User: What is the target, and where does the binder sit?

Advisor: It is an Enterococcus PTS EIIB type-3 domain-containing protein, possibly just one domain of it. The site combines a long loop with nearby helices. Every structure and binding outcome here is a computed prediction, not a measurement.

User: The target sequence is MKKVLWIYSLNVADGGGPIGYAVNTVGILTKERQAKLQGELGPAISLQFISYDITSKAVPAADLIIFNDRDAIYLSEAVKKNGLAISYRDLLIGNEEKIIQMIKAFFELPKN

The starting 74-residue minibinder is SDEAIIERIIKKFQEKFKKTDDPKEIDRLVALMGYEIAASIPSIQLIEVTDDLGTRYDEKTNTIYVQVDALKNN

Backbone model:
Amino acid sequence: MKKVLWIYSLNVADGGGPIGYAVNTVGILTKERQAKLQGELGPAISLQFISYDITSKAVPAADLIIFNDRDAIYLSEAVKKNGLAISYRDLLIGNEEKIIQMIKAFFELPKN
Amino acid sequence: SDEAIIERIIKKFQEKFKKTDDPKEIDRLVALMGYEIAASIPSIQLIEVTDDLGTRYDEKTNTIYVQVDALKNN
């Protein structure tokens, strides 16, 4: 099983609240949408949505880290080097199927 | 439910996002979406900002921060 962590929101450790254009802007990824995305990846890929503290020097442990391309300026090079930038616009237009196919392609899994 | 209301507003705005690739228009539409969600869900707080951080949601305080410069013509 492959582990995917999706950085769906950014924050600062001092309780300063969210920053950037993460996918959790205005609640765009509801729990229903998150469950659908997890179901489409099936048992081969575990998808978890996380909030990332930009003051952290730690790189989250996963086989793939996904982040919104407009948040790249807030993320360390260590996170970005091992991550996959996804299109903020694709999320806003509801094109999650493209994102699912990018994840499957990264792991070289068969397409449906 | 609140999640159903949010979902309806998101789907409405998805059609608007499909009509543009312009980053300024995208930012304007995200701000408008934030206003509409906050207007429709009484428990969501709305705070207007002019910072560099953009329109965003703080789940800890259930607050939408709307970057109001995104609504101006320029």
């Amino acid at each position: 099983m492959k582990k995917v962590l999706w950085i769906y929101s950014l924050n600062v450790a001092d309780g300063g609240g969210p920053i950037g254009y993460a996918v959790n802007t205005v609640g765009i990824l509801t729990k229903e949408r998150q469950a659908k995305l997890q179901g489409e990846l099936g048992p081969a890929i575990s998808l978890q949505f996380i909030s990332y503290d930009i003051t952290s020097k730690a790189v989250p442990a996963a086989d793939l880290i996904i982040f919104n391309d407009r948040d790249a300026i807030y993320l360390s090079e260590a996170v970005k080097k091992n991550g996959l930038a996804i299109s903020y616009r694709d999320l806003l237009i509801g094109n999650e199927e493209k994102i699912i196919q990018m994840i499957k392609a990264f792991f070289e899994l068969p397409k449906n | 439910s609140d999640e159903a209301i949010i979902e309806r507003i998101i789907k409405k705005f998805q059609e608007k996002f499909k009509k543009t690739d312009d980053p300024k228009e995208i930012d304007r539409l995200v701000a408008l979406m934030g206003y509409e969600i906050a207007a429709s869900i009484p428990s969501i707080q709305l705070i207007e900002v002019t910072d560099d951080l953009g329109t965003r949601y703080d789940e800890k305080t259930n607050t939408i921060y709307v970057q109001v410069d995104a609504l101006k013509n320029n």

The first candidate is I6A/L53S. Binder I6 grazes target G27 and T30, and L53 rests on target I19. If I introduce these mutations, does binding go down?

Advisor: No, it is predicted to go up, making this the running best. A6 has no steady contact, while S53 keeps target I19 and hydrogen-bonds to Y74 and the G20 backbone. A small hydroxyl probably suits this polar spot, though either mutation could contribute.

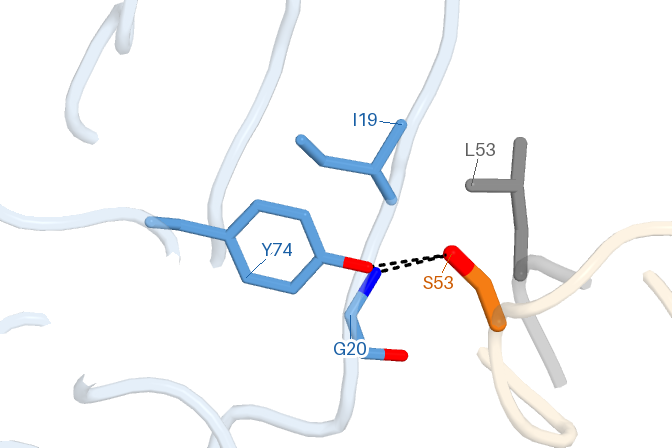
L53S beside target I19, G20 and Y74, with the old side chain gray, the new orange and target residues blue. Each close-up shows one of several predicted models, with close polar atoms joined by dashes; the discussion ignores those that don't recur across predictions.

User: Binder F17 packs against target L92, D52 brushes Y21 and Y74, and G54 shares a backbone hydrogen bond with G20. Is F17K/D52G/G54Q an upgrade or a downgrade?

Advisor: A large predicted downgrade. No reliable binding arrangement emerges, so any explanation is tentative: lysine may suit the hydrophobic patch poorly, and the binder's loop may need glycine at 54.

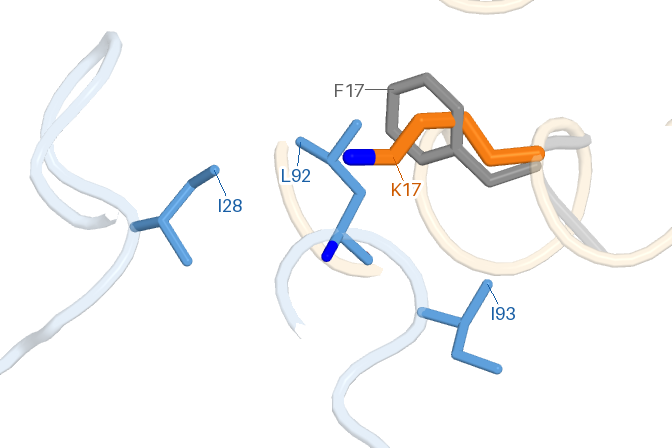
F17K laid onto the earlier pose, near target I28, L92 and I93.

User: Binder E3 meets target T30 and the K31 backbone, K18 meets R89 and I93, and I26 meets Y88 and R89. How does E3K/K18L/I26V affect recognition?

Advisor: Modelled recognition suffers. L18 preserves its contacts, but K3 loses the hydrogen bond to target K31 and V26 no longer reaches R89. S53's bond to target G20 also goes, and these losses apparently outweigh gains elsewhere.

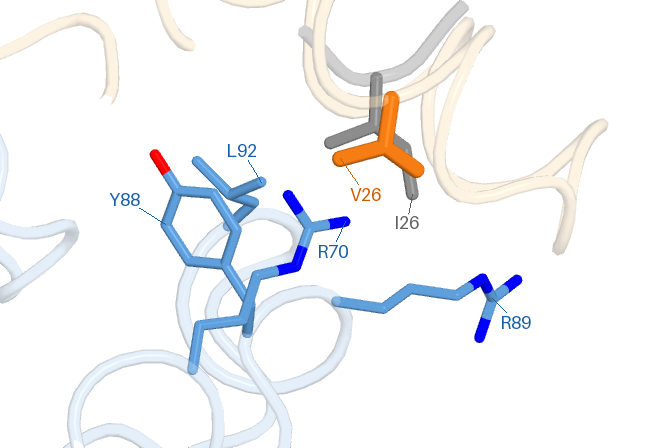
I26V among target R70, Y88, R89 and L92.

User: Binder R56 lies against target P18 and I19, hydrogen-bonding to P18's backbone, and Y65 also covers P18. Before I order R56V/Y65R, does it hurt binding?

Advisor: Yes, predicted binding suffers badly. The binder shifts, V56 meets target V23, and R65 finds no steady partner. Losing both contacts around the proline probably loosens the hold on that loop.

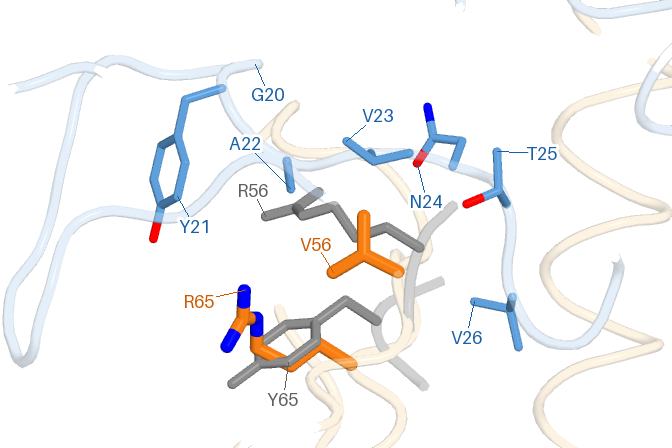
R56V/Y65R beside the target stretch from G20 to V26.

User: What's the verdict on R56K/I64D? Binder R56 holds target P18 and I19, and I64 touches V26.

Advisor: Very unfavourable in the model. The binder sits differently, with K56 skimming target N11 and D64 against V23. Positive charge alone may not replace arginine, though putting an acid at a hydrophobic contact could also be responsible.

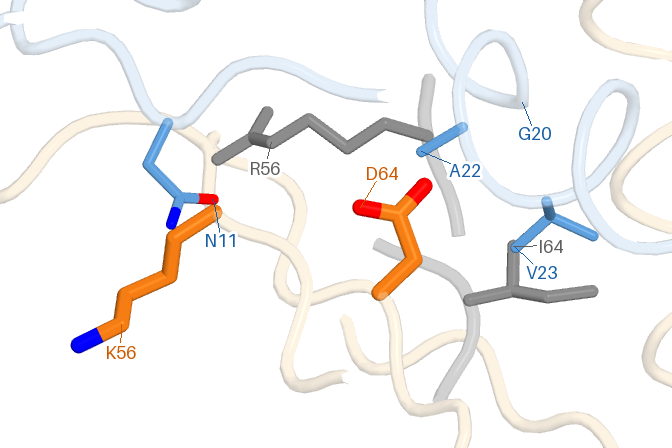
R56K/I64D near target N11, G20, A22 and V23, with the old binder laid onto the new pose.

User: Binder A39 and S40, in helix 2, have no steady target contacts. With A39G/S40A, does binding go down?

Advisor: Yes, it is expected to drop. Neither new residue engages the target, and E3's bond to target K31 disappears. The contacts offer little explanation, though glycine may destabilise the helix.

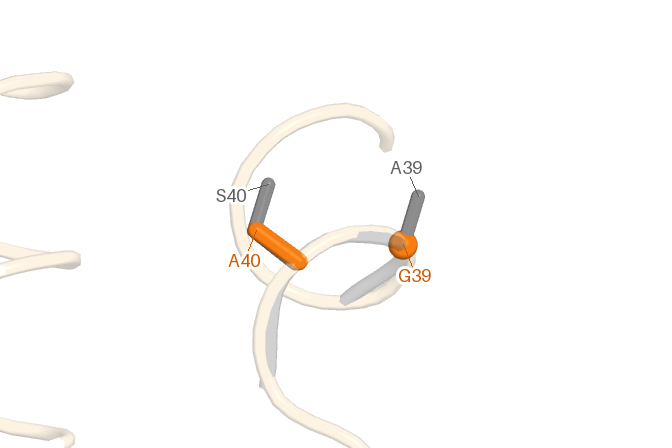
A39G/S40A with the old binder laid onto the new pose and no target residue close enough to draw.

User: Binder K18 contacts target I93 and bonds through its backbone to R89, while D52 grazes Y21 and Y74. Is K18D/D52R an upgrade or a downgrade?

Advisor: A steep computed downgrade. D18 gains a salt bridge to target R89 but leaves I93, and R52 meets target D14. The binder shifts, and its new charge pairs apparently cannot replace the lost hydrogen bonds to target P18 and G20.

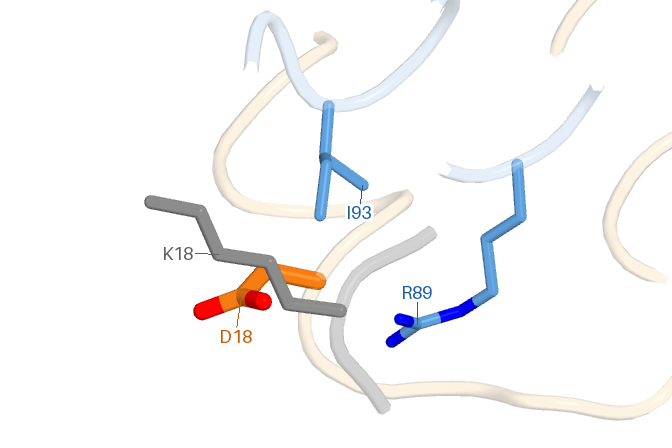
K18D beside target R89 and I93.

User: Binder G54 bonds to target G20, and R56 to P18. What does G54Y/R56W do to recognition?

Advisor: Predicted recognition falls sharply. Y54 lies against target Y21, and W56 against G17 and P18, but both hydrogen bonds vanish, as does S53's to G20. Aromatic bulk seems a poor substitute for bonding to this exposed backbone.

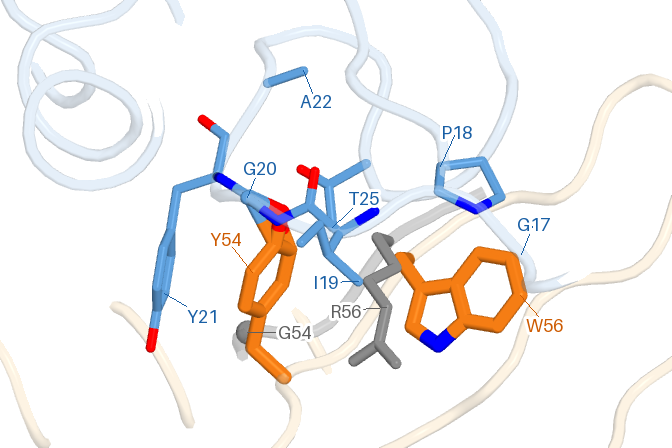
G54Y/R56W along target G17 to A22 and T25.

User: Binder F17 rests on target L92, and D27 forms a salt bridge with R70. Would F17I/D27Y hurt binding?

Advisor: Yes, severely, by prediction. I17 meets target I93 instead, and Y27 touches Y88 and hydrogen-bonds to R70. Losing the charge pair and the aromatic contact may explain why the binder shifts and S53 lets go of target I19 and G20.

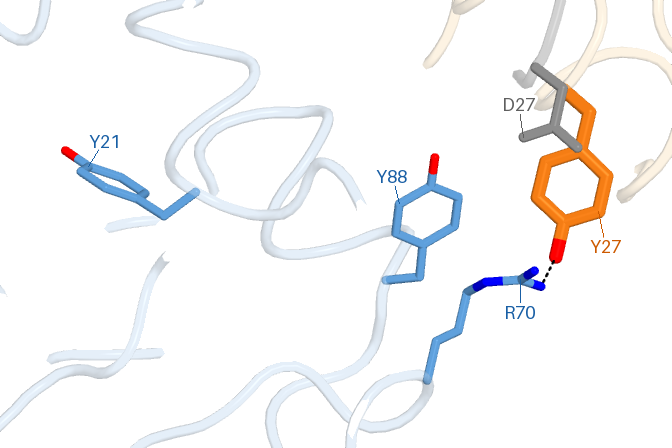
D27Y near target Y21, R70 and Y88.

User: Binder F17 touches target L92, Y57 spans N24 to V26, and E59 hydrogen-bonds to Y8. What's the verdict on F17V/Y57T/E59V?

Advisor: Strongly unfavourable for modelled binding. V17 still reaches target L92 and adds I93, but T57 only skims V23 and N24, and V59 loses Y8. The smaller side chains probably leave the target loop poorly covered.

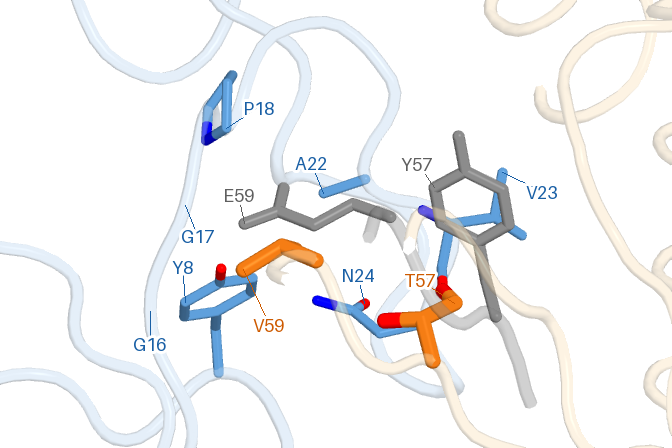
Y57T/E59V near target Y8, P18, V23 and N24.

User: Binder K18 and T20 bond through their backbones to target R89, and K18 also touches I93. Does K18Y/T20D lower binding?

Advisor: Yes, the predicted drop is large. Those contacts survive, but D21's salt bridge to target R89 and E3's contacts with T30 and K31 disappear. An added acid might disturb the neighbouring charge pair, but the size of the drop is unexplained.

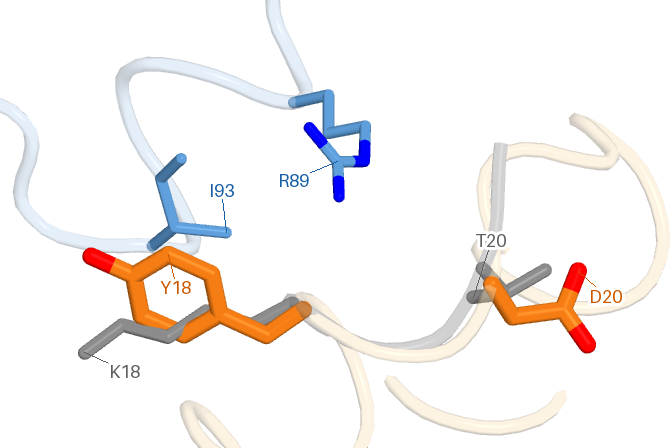
K18Y/T20D beside target R89 and I93.

User: Binder F17, M33 and D58 sit against target L92, V26 and P18, respectively. Is F17V/M33F/D58N an upgrade or a downgrade?

Advisor: A major downgrade in the prediction. The binder shifts: V17 meets target I93, F33 meets I19 and V23, and N58 leaves P18. The altered hydrophobic shapes may fit poorly in the original position.

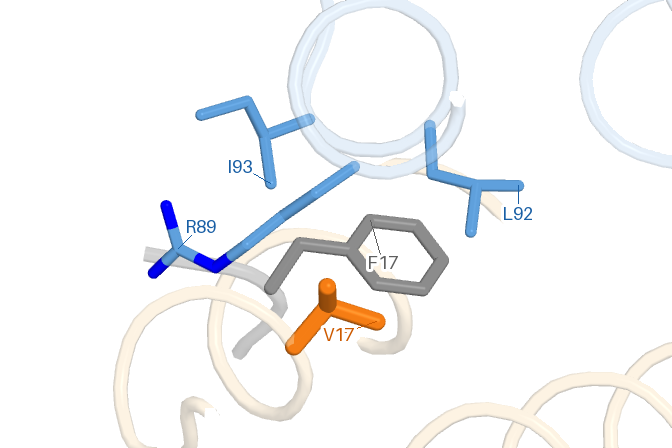
F17V near target R89, L92 and I93.

User: Binder E7 lightly touches target T30 and R33, and Y65 covers P18. How does E7W/Y65Q affect recognition?

Advisor: Computed recognition suffers. W7 lies against target R33, but Q65 leaves P18 and Y57 loses N24 and T25. Y65 may help support the strands facing the target loop.

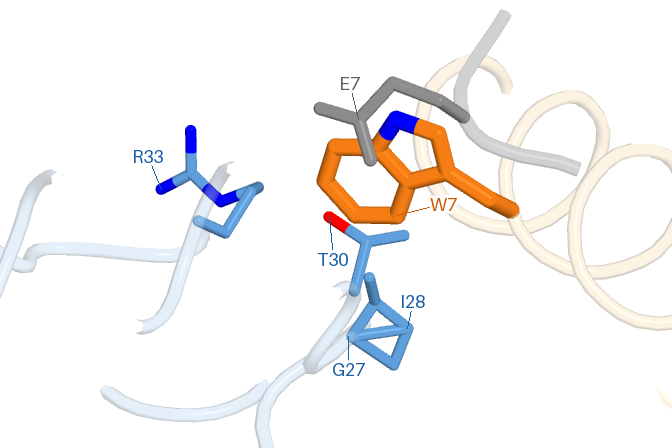
E7W near target G27, I28, T30 and R33.

User: Binder E7 grazes target T30 and R33, and D52 grazes Y21 and Y74. Does E7D/D52Q hurt binding?

Advisor: Yes, predicted binding weakens. D7 forms a salt bridge with target R33, while Q52 has no steady partner. The binder shifts and loses hydrogen bonds to target K31 and G20, which probably costs more than the bridge provides.

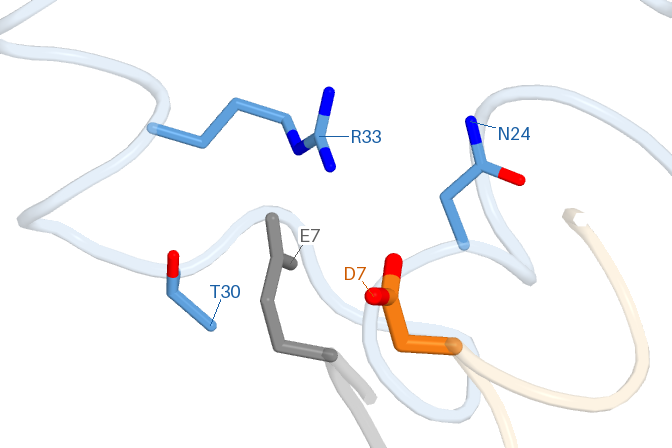
E7D near target N24, T30 and R33.

User: Binder E3 contacts target T30 and K31, G34 brushes V26, and Q67 brushes Y21. What's the verdict on E3D/G34H/Q67N?

Advisor: Favourable: predicted binding improves, and this becomes the running best. D3 makes only light contact and N67 nothing steady, but H34 settles against target G27. Binder F17 and D52 gain backbone bonds to target R89 and Y74. Histidine may fill space beside the target's glycine, though its effect isn't isolated.

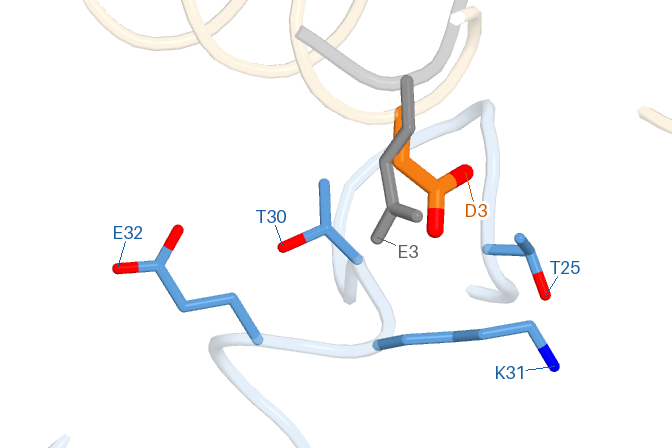
E3D near target T25, T30, K31 and E32.

User: In this design, binder D3 skims target T25, T30 and K31, I44 rests on V26, and E59 hydrogen-bonds to T25. Does D3E/I44A/E59Q reduce binding?

Advisor: Yes, it drops in the model. E3 packs against target T25 and K31, but A44 falls short of V26 and Q59 loses the hydrogen bond. Those losses plausibly outweigh the closer fit at position 3.

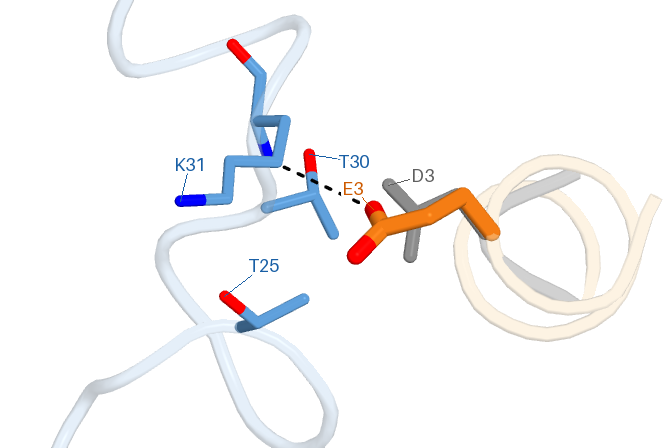
D3E beside target T25, T30 and K31.

User: Binder F13 has no steady target contact, and D21 forms a salt bridge with target R89. Is F13W/D21E an upgrade or a downgrade?

Advisor: A predicted upgrade, carried forward as the running best. W13 likewise has no steady contact, E21 packs against target R89 without the bridge, and I26 gains target Y88. The contacts don't clearly explain it; tryptophan may adjust the binder's internal packing.

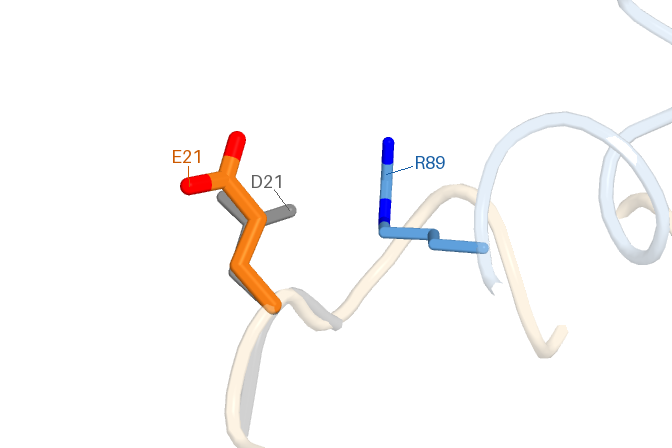
D21E beside target R89.

User: Binder P23 grazes target R70, and H34 lies against G27. What does P23E/H34A do to recognition?

Advisor: Recognition is expected to suffer. E23 packs against target R70, A34 touches V26 instead of G27, and D3 loses target K31. This fits a space-filling role for histidine, though replacing the proline could also matter.

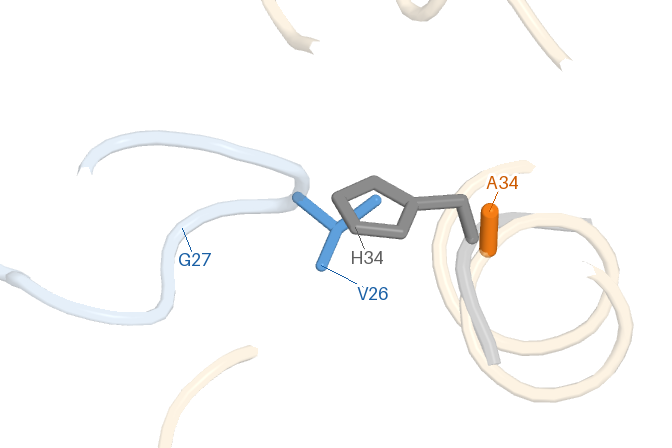
H34A beside target V26 and G27.

User: Binder E7 now hydrogen-bonds to target T30 and pairs with R33, close to the like-charged E32. T55 has no steady contact, and E59 bonds to target Y8. Would E7W/T55Q/E59Y hurt binding?

Advisor: Yes, predicted binding suffers greatly. W7 keeps only packing against target R33, Q55 brushes G20, and Y59 skims S9 and S51. Binder D3 and I10 lose target K31 and I28. The rings probably cannot replace the glutamates' polar bonds.

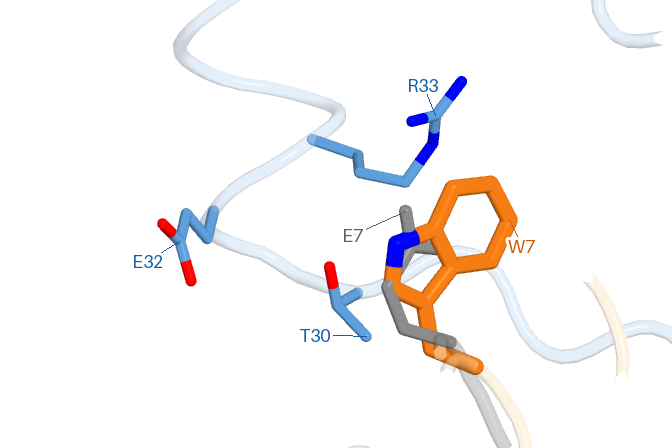
E7W near target T30, E32 and R33.

User: Which design comes out best overall?

Advisor: The one combining I6A/L53S, E3D/G34H/Q67N and F13W/D21E, which is predicted to bind far better than the start.

Its sequence is SDDAIAERIIKKWQEKFKKTEDPKEIDRLVALMHYEIAASIPSIQLIEVTDDSGTRYDEKTNTIYVNVDALKNN

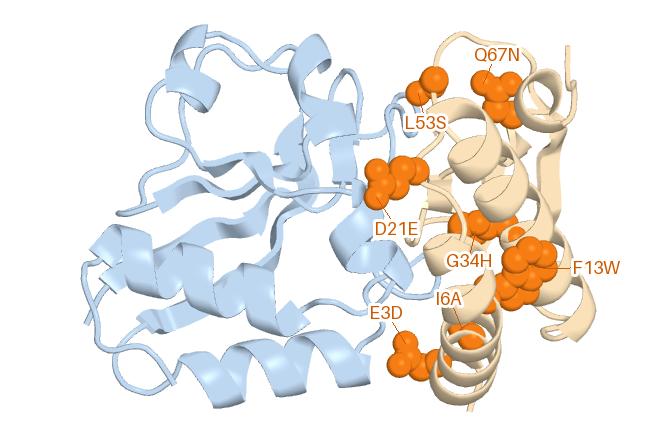
The final complex, with the target pale blue, the binder pale orange and side chains that differ from the start as orange spheres.

User: What does this target want from a binder?

Advisor: The predictions favour a close hold on the target's P18 to G20 backbone, through a small hydroxyl at binder position 53, glycine at 54 and arginine at 56. Tyrosines at 57 and 65 cover the same long loop, with I44 against target V26 and H34 against G27.

Target Y88, L92 and I93 suit hydrophobic packing, supplied by binder F17, I26, V30 and the stems of Q14 and K18, while target R89 bonds to the binder's backbone. Acids at binder 7, 27 and 59 match target R33, R70 and Y8.

Because the mutations come in groups, individual preferences remain inferences. Still, the predictions argue against replacing F17 or R56, shrinking hydrophobic contacts, or trading the loop's hydrogen bonds for aromatic bulk or a new salt bridge.